# Varying a minibinder against phosphoadenylylsulfate reductase

The target is bacterial phosphoadenylylsulfate reductase: MSWDVDAINQALSRKTPEEIIRWAVENANGRVVCSTNFRPKEAVILHMVTQVMPAMPILWADTGYATPETYRFADALSQSLKLHMHVFNPGISRARWESVYGDVPTIDDVERHDAFTEVVKIEPFFRGLNVLKPNIWITAIRRGQTSFRDSLDVASMGPFGILKISPVYSWTDEDMDEYLAEHGLPDETEYFDPTKVESNRECGLHIVDGKVVRDK

The starting binder is: DFDDVYELIKAFLETGDDEFRERALALYDEFVASGDTSMLGQYKFMIALFKLARKYDVDELREELLDSI

Predicted starting complex, target first:
């Protein structure tokens, strides 16, 4: 399938997120997916996509290293929104990784941390895309979360000729929070991603001596 | 060919010249839009970019790749 991204962005430039999601569902020829990591404010996009298409496939590359709080949050939200979850875990369990290779690698151990990132995040995500084979991939990406591709907009090219659609691209934190409040949606506050370098760790959570701890 | 995209990104990281970044993105978009990319080729390219971002200590690129997935 060939996409004219510039034309799509022009067509969607003044549409609401719900209208953009409806467009995505209508143009995916039955193969649409929405991805999530259950990061802060992502309940917004999950609610929006399920309002448009209750059976929306939700792709989650679950590293196995989220906090217990995040796993409980994900479970509760999945049940309340009746999410159609497609969860992809590493090919090696956390227990086996730790027994063979030790604790989560520190970021200073570049080779081990890169291998860890591939095993727990990159490979499971690509495997999910290969299984689901979407034509359109809906993301929670917003302006200011990416800087390398300054030209990103609502629509962009993803891997394998997949069209990436970011319906809330132009939304501010205030817009997101107003939506959460309006719809009585919970928000994530304990998000931790061991694949990120320290400067990019969210919610003030870090690893010290193999344990997740919060900034003072 | 992803090798050409990779070398343009590397040139950008070495020089800071946005022309390389813009050319890399345009070539990437053109290549993936052709629809003739393999799963293995895309996967290998992503891994190479992660290593490149780490080698040049460019947290922004690494973060963008992680935030995409």
């Amino acid at each position: 399938m060939s996409w004219d991204v510039d034309a799509i962005n022009q067509a969607l430039s003044r549409k609401t997120p719900e209208e953009i999601i409806r467009w995505a569902v209508e143009n995916a020829n039955g193969r649409v997916v929405c991805s999530t990591n259950f990061r802060p404010k992502e309940a917004v996009i999950l609610h929006m996509v399920t309002q448009v298409m209750p059976a929306m496939p939700i792709l989650w590359a679950d590293t196995g290293y989220a906090t217990p709080e995040t796993y409980r949050f994900a479970d509760a939200l999945s049940q309340s929104l009746k999410l159609h979850m497609h969860v992809f875990n590493p090919g090696i369990s956390r227990a086996r990784w730790e027994s063979v290779y030790g604790d989560v690698p520190t970021i200073d151990d570049v080779e081990r941390h890169d291998a860890f990132t591939e095993v727990v995040k990159i490979e499971p995500f690509f495997r999910g895309l290969n299984v689901l084979k979407p034509n359109i991939w809906i993301t929670a990406i917003r302006r200011g979360q990416t800087s390398f591709r300054d030209s990103l907009d609502v629509a962009s090219m993803g891997p394998f000729g997949i069209l990436k659609i970011s319906p809330v691209y132009s939304w501010t934190d205030e817009d997101m929070d107003e939506y959460l409040a309006e719809h009585g949606l919970p928000d994530e506050t304990e998000y931790f991603d061991p694949t990120k370098v320290e400067s990019n760790r969210e919610c003030g959570l870090h690893i010290v001596d193999g344990k997740v701890v919060r900034d003072k | 060919d992803f090798d050409d995209v990779y070398e343009l990104i590397k040139a950008f990281l070495e020089t800071g010249d946005d022309e390389f970044r813009e050319r890399a993105l345009a070539l990437y978009d053109e290549f993936v839009a052709s629809g003739d990319t393999s799963m293995l080729g895309q996967y290998k390219f992503m891994i190479a970019l992660f290593k490149l971002a780490r080698k040049y200590d460019v947290d922004e690129l690494r973060e963008e790749l992680l935030d995409s997935i």

Every structure and outcome here is a model's prediction, and none comes from an experiment.

## 1. Y28F+L61I+D67E

Up, down or flat: how does Y28F+L61I+D67E affect binding relative to the starting design, our first template?

Result: Down, by prediction. In the template, binder Tyr28 in helix 2 has no lasting target contact. In helix 4, Leu61 rests against target Phe148, and Asp67 forms salt bridges with target Arg39 and Lys196. The variant cannot be placed reliably on the target, so its contacts cannot identify the cause.

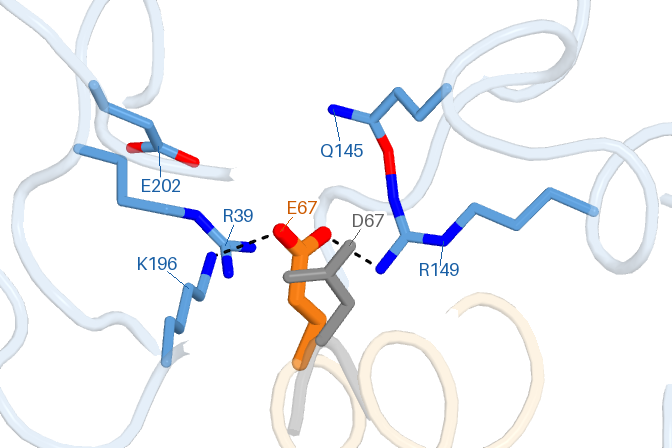
D67E near target Arg39, Arg149 and Lys196, with the old side chain gray, the new one orange and target residues blue. Throughout, dashed lines are the polar contacts of just the one model drawn; only those that persist from model to model count as bonds in the text.

## 2. Y28R+D67A

Is the binder improved by Y28R+D67A?

Result: It appears not; predicted binding worsens. No convincing complex emerges. Alanine cannot make the salt bridges of binder Asp67, which may matter, but both variants that alter Asp67 also alter Tyr28.

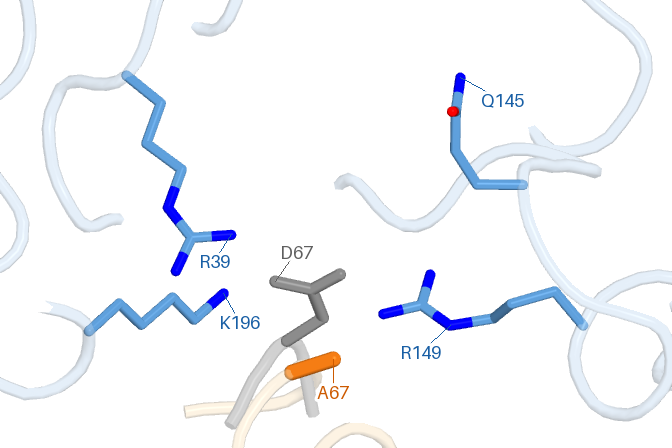
D67A with target Arg39, Gln145, Arg149 and Lys196.

## 3. Y28E+F50W

Does Y28E+F50W improve complementarity with the target?

Result: No, predicted binding worsens greatly. Binder Phe50, in helix 3, lies against Thr117 and Ile122 on a target helix, while the variant has no dependable placement. Tryptophan may be too bulky here, though the new charge at binder position 28 could also contribute.

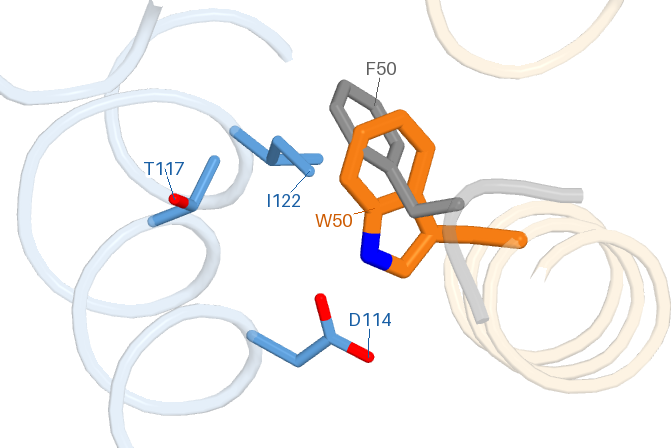
F50W with target Asp114, Thr117 and Ile122.

## 4. E60S+L61N+R62K

Which way does E60S+L61N+R62K move binding?

Result: Far down, in the model. These helix 4 residues all touch the target in the template: Glu60 hydrogen-bonds to Ser147, Leu61 meets Phe148, and Arg62 hydrogen-bonds to Thr117 and the Thr195 backbone. Serine shortens the reach, asparagine is polar where leucine was greasy, and lysine lacks arginine's forked hydrogen-bonding tip. With the variant's position uncertain, any could be responsible.

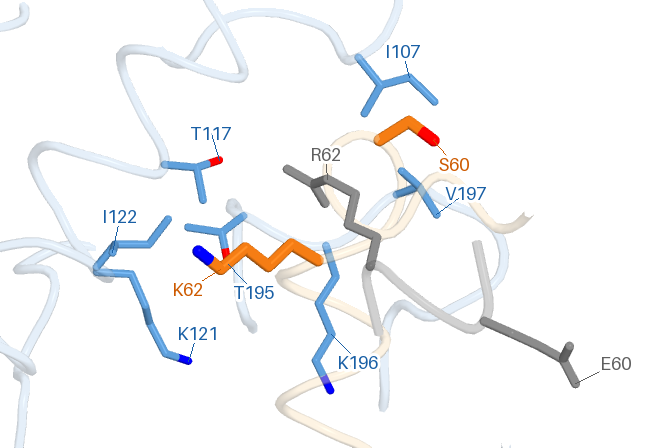
R62K and E60S laid onto the template's pose, with target residues including Thr117, Thr195 and Lys196.

## 5. F12L+D29K+E60D

Is F12L+D29K+E60D an improvement?

Result: It appears not; predicted binding probably worsens. In binder helix 1, Phe12 touches target Phe148, a contact Leu12 does not sustain. Lys29 in helix 2 only grazes target Leu152, where Asp29 had no regular partner. Binder Asp60 keeps the hydrogen bond to target Ser147 and also meets Phe148. The lost aromatic pairing may outweigh these gains.

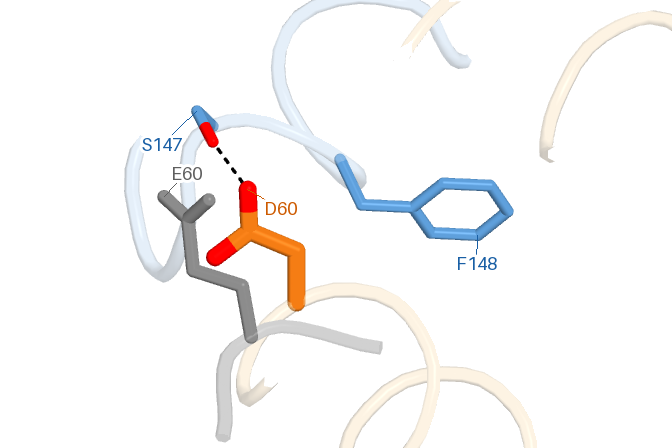
E60D with target Ser147 and Phe148.

## 6. R62F

Does R62F make a better match to the target?

Result: No, computed binding worsens. The model finds no trustworthy arrangement for the pair. A phenyl ring cannot donate the hydrogen bonds that binder Arg62 makes to target Thr117 and the Thr195 backbone. This lone substitution suggests that arginine matters here, consistent with the earlier variant carrying lysine.

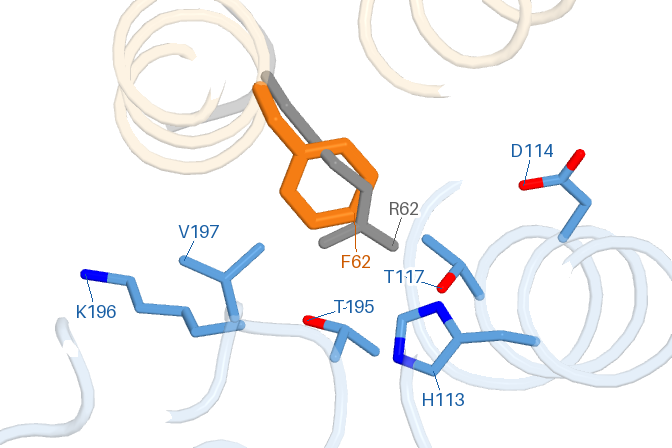
R62F with target residues including Thr117, Thr195 and Val197.

## 7. I47H

Up, down or flat: what does I47H do to binding?

Result: Down, as modelled. Binder Ile47 in helix 3 nestles against target Glu118 and Ile122, and with histidine the binding position becomes uncertain. A polar ring is plausibly a poor substitute for a branched hydrocarbon in this spot.

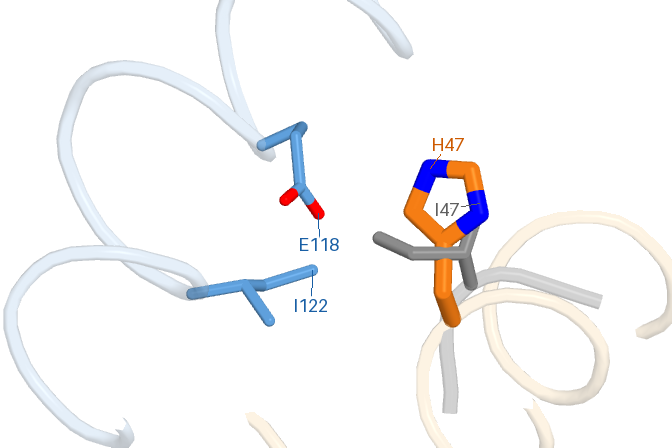
I47H with target Glu118 and Ile122.

## 8. R54L

Does the binder benefit from R54L?

Result: It appears not; predicted binding weakens. Binder Arg54 in helix 3 forms a salt bridge with target Asp114, hydrogen-bonds to His113 and the Ile107 backbone, and touches Val110. Leucine can supply neither charge nor side-chain hydrogen bonds, which likely explains why no well-defined complex appears.

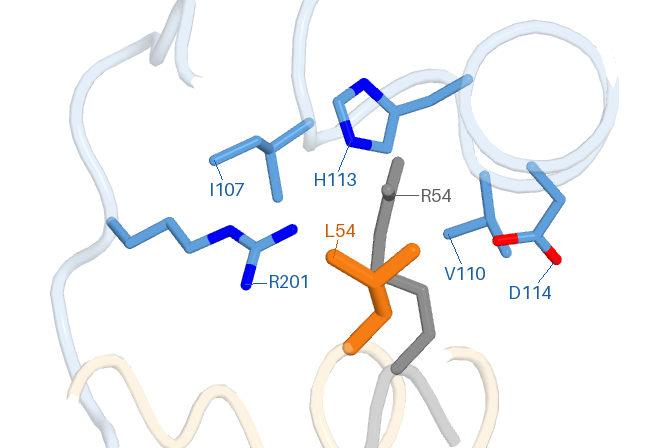
R54L with target Ile107, Val110, His113 and Asp114.

## 9. D59F

Does D59F improve complementarity at the interface?

Result: Yes, predicted binding improves. Binder position 59, in helix 4, touches Val197 in a target loop both before and after. An aromatic ring probably suits that nonpolar side chain better than a carboxylate, which is costly to strip of water. Elsewhere, binder Asp67 sits more snugly against target Lys196, while binder Tyr43 loses touch with target Glu123. The D59F variant becomes the template.

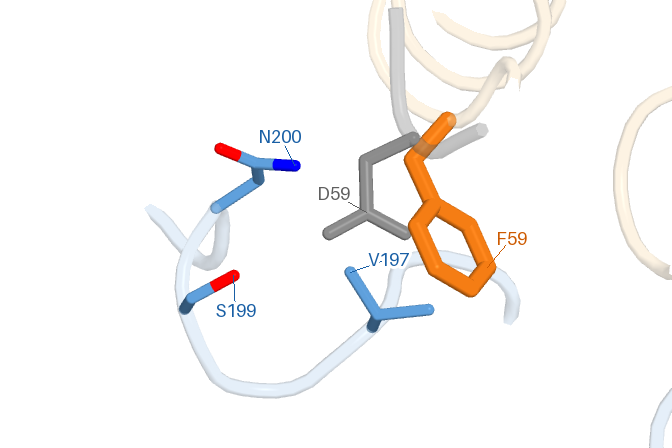
D59F with target Val197, Ser199 and Asn200.

## 10. F50W

How does F50W alone affect binding: up, down or flat?

Result: Sharply down, by prediction. Binder Phe50 contacts target Thr117 and Ile122, and the tryptophan variant again cannot be positioned with confidence. This time the substitution is isolated, supporting the inference that the site has little room for a larger ring.

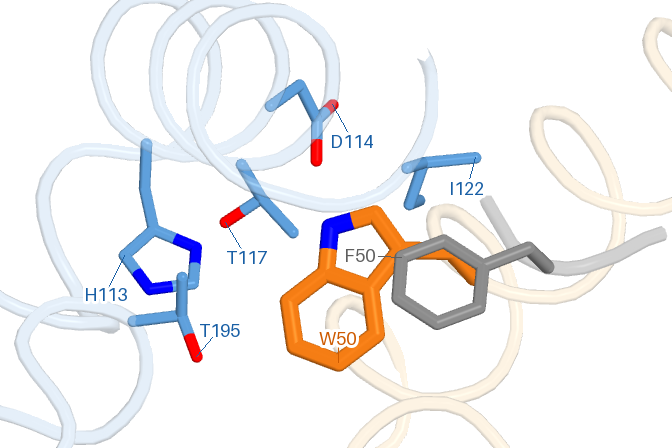
F50W with target residues including His113, Thr117 and Ile122.

## 11. D4L+E64D

Is the binder improved by D4L+E64D?

Result: It appears not; modelled binding worsens. Near the binder's N-terminus, Asp4 touches target Met157, whereas Leu4 meets Phe126, Gly158 and Pro159. In helix 4, Glu64 contacts target Thr146 and Phe148 and forms a salt bridge with Arg149. Asp64 gives up that bridge and the Phe148 contact, but hydrogen-bonds to Thr146 and, through backbone, to Arg149. These mixed changes do not clearly explain the decline.

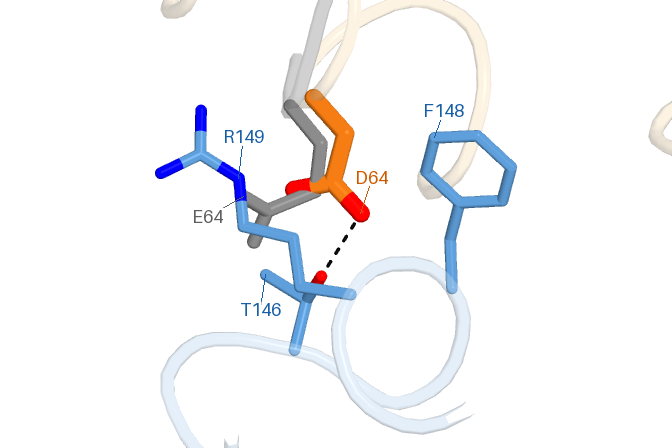
E64D with target Thr146, Phe148 and Arg149.

## 12. L8K+Y43E

Does L8K+Y43E improve the fit to the target?

Result: No, predicted binding is far worse. Binder Leu8 in helix 1 lies against target Gly158 and Pro159, while Lys8 merely brushes Ser151. Binder Tyr43 in helix 3 hydrogen-bonds to target Glu118 and contacts Ile122 and Phe126; Glu43 keeps only Phe126. Both substitutions put charge on largely nonpolar surfaces, and Glu43 may also repel target Glu118. Their shares cannot be separated.

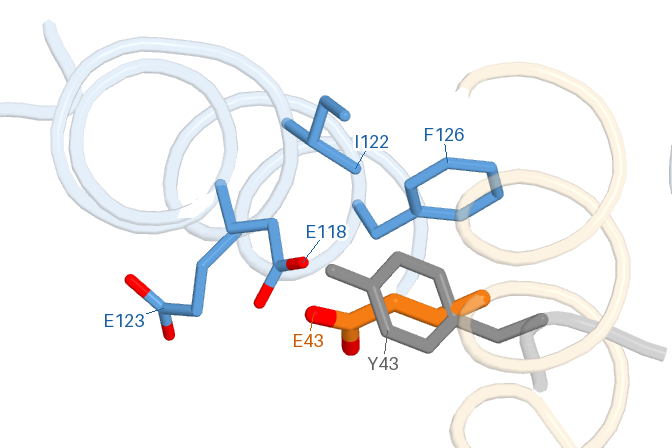
Y43E with target Glu118, Ile122, Glu123 and Phe126.

## 13. K51R+E60Y+E64Q

Does K51R+E60Y+E64Q send binding up, down or nowhere?

Result: Down, in the prediction. In binder helix 3, Arg51 contacts target Asp114 more fully than Lys51 does. Binder Tyr60 extends the contact of Glu60 from target Thr146 to Ser147 and Phe148. Binder Gln64 hydrogen-bonds to the backbone of target Thr146 and Phe148, but loses the salt bridge to Arg149. Removing two acids near that arginine may cost more than the new contacts repay.

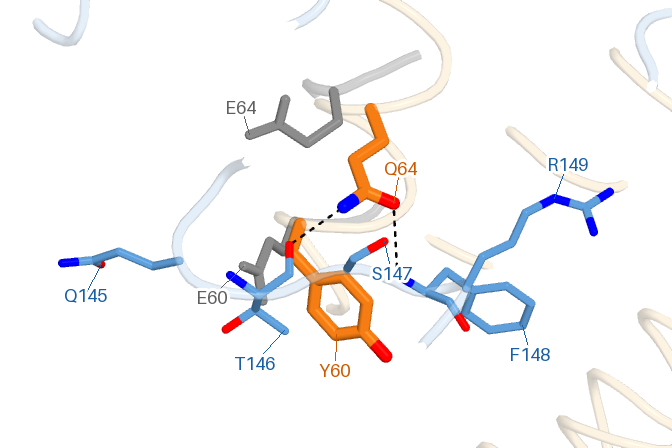
E64Q and E60Y with target Thr146, Ser147, Phe148 and Arg149.

## 14. E63N+E64D+S68Q

Is E63N+E64D+S68Q an improvement?

Result: It appears so; predicted binding strengthens. All three sit in binder helix 4. Asn63, like Glu63, touches target Lys196 and hydrogen-bonds to the Val197 backbone. Asp64 adds a hydrogen bond to target Thr146 and this time retains the Arg149 salt bridge. Where Ser68 only skims the target, the longer Gln68 reaches Ile141 and hydrogen-bonds to Lys164.

The added hydrogen bonds may explain the gain, but no substitution is isolated, and E64D also appears in a losing variant. All three enter the template.

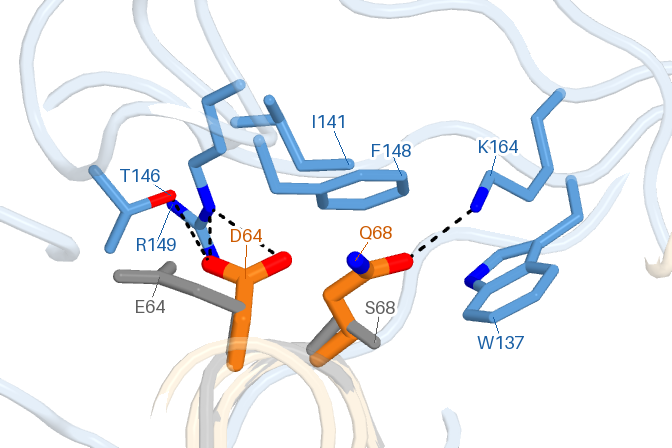
E64D and S68Q with target Ile141, Thr146, Arg149 and Lys164.

## 15. M39F+I47V

Does M39F+I47V improve complementarity with the target?

Result: Yes, computed binding improves. In binder helix 3, Phe39 keeps the contacts of Met39 with target Asn130 and Phe160, and trades Leu129 for Phe126. Binder Val47 still touches target Glu118 but no longer reaches Ile122. Nearby, binder Met46 gains target Phe126 and Pro159. A ring beside two target phenylalanines is a plausible benefit, and valine, unlike histidine, keeps position 47 aliphatic. Neither is tested alone, and both are carried forward.

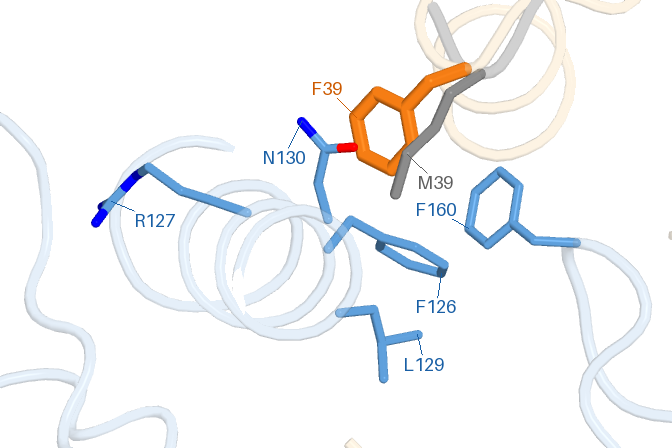
M39F with target Phe126, Leu129, Asn130 and Phe160.

## The final design

The best design overall is: DFDDVYELIKAFLETGDDEFRERALALYDEFVASGDTSFLGQYKFMVALFKLARKYDVFELRNDLLDQI

It carries M39F+I47V+D59F+E63N+E64D+S68Q. Its predicted binding is far better than that of the starting design, and its interface is modelled with confidence.

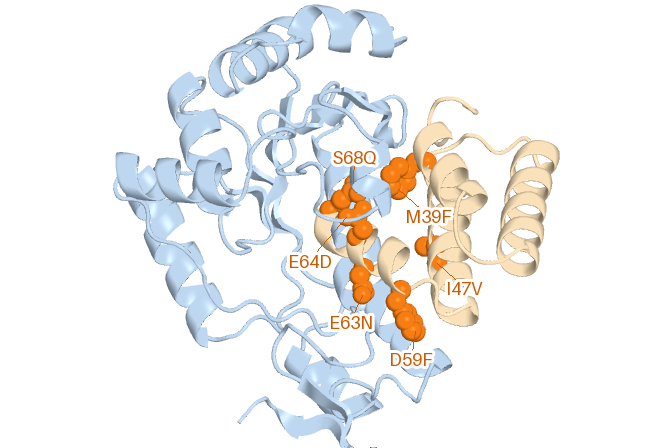
The final complex, with the target pale blue, the binder pale orange and side chains that differ from the start as orange spheres.

## What does this target want?

The predictions favor an interface carried mainly by binder helices 3 and 4. On helix 3, they favor aromatic residues at 39, 43 and 50 and a small aliphatic one at 47, covering target Glu118, Ile122, Phe126 and Phe160. Arg54 is worth keeping for its reach to target Asp114 and the Ile107 backbone.

On helix 4, single substitutions support phenylalanine at 59 against target Val197 and arginine at 62 for hydrogen bonds to target Thr117 and Thr195. Less direct evidence favors leucine at 61 beside target Phe148, an acid at 64 facing target Arg149, aspartate at 67 for target Arg39 and Lys196, and amides at 63 and 68.

The predictions argue against tryptophan at binder position 50, histidine at 47, nonpolar replacements for either key arginine, and charges introduced together at 8 and 43. They favor matching each patch's size, charge and polarity over simply adding contacts.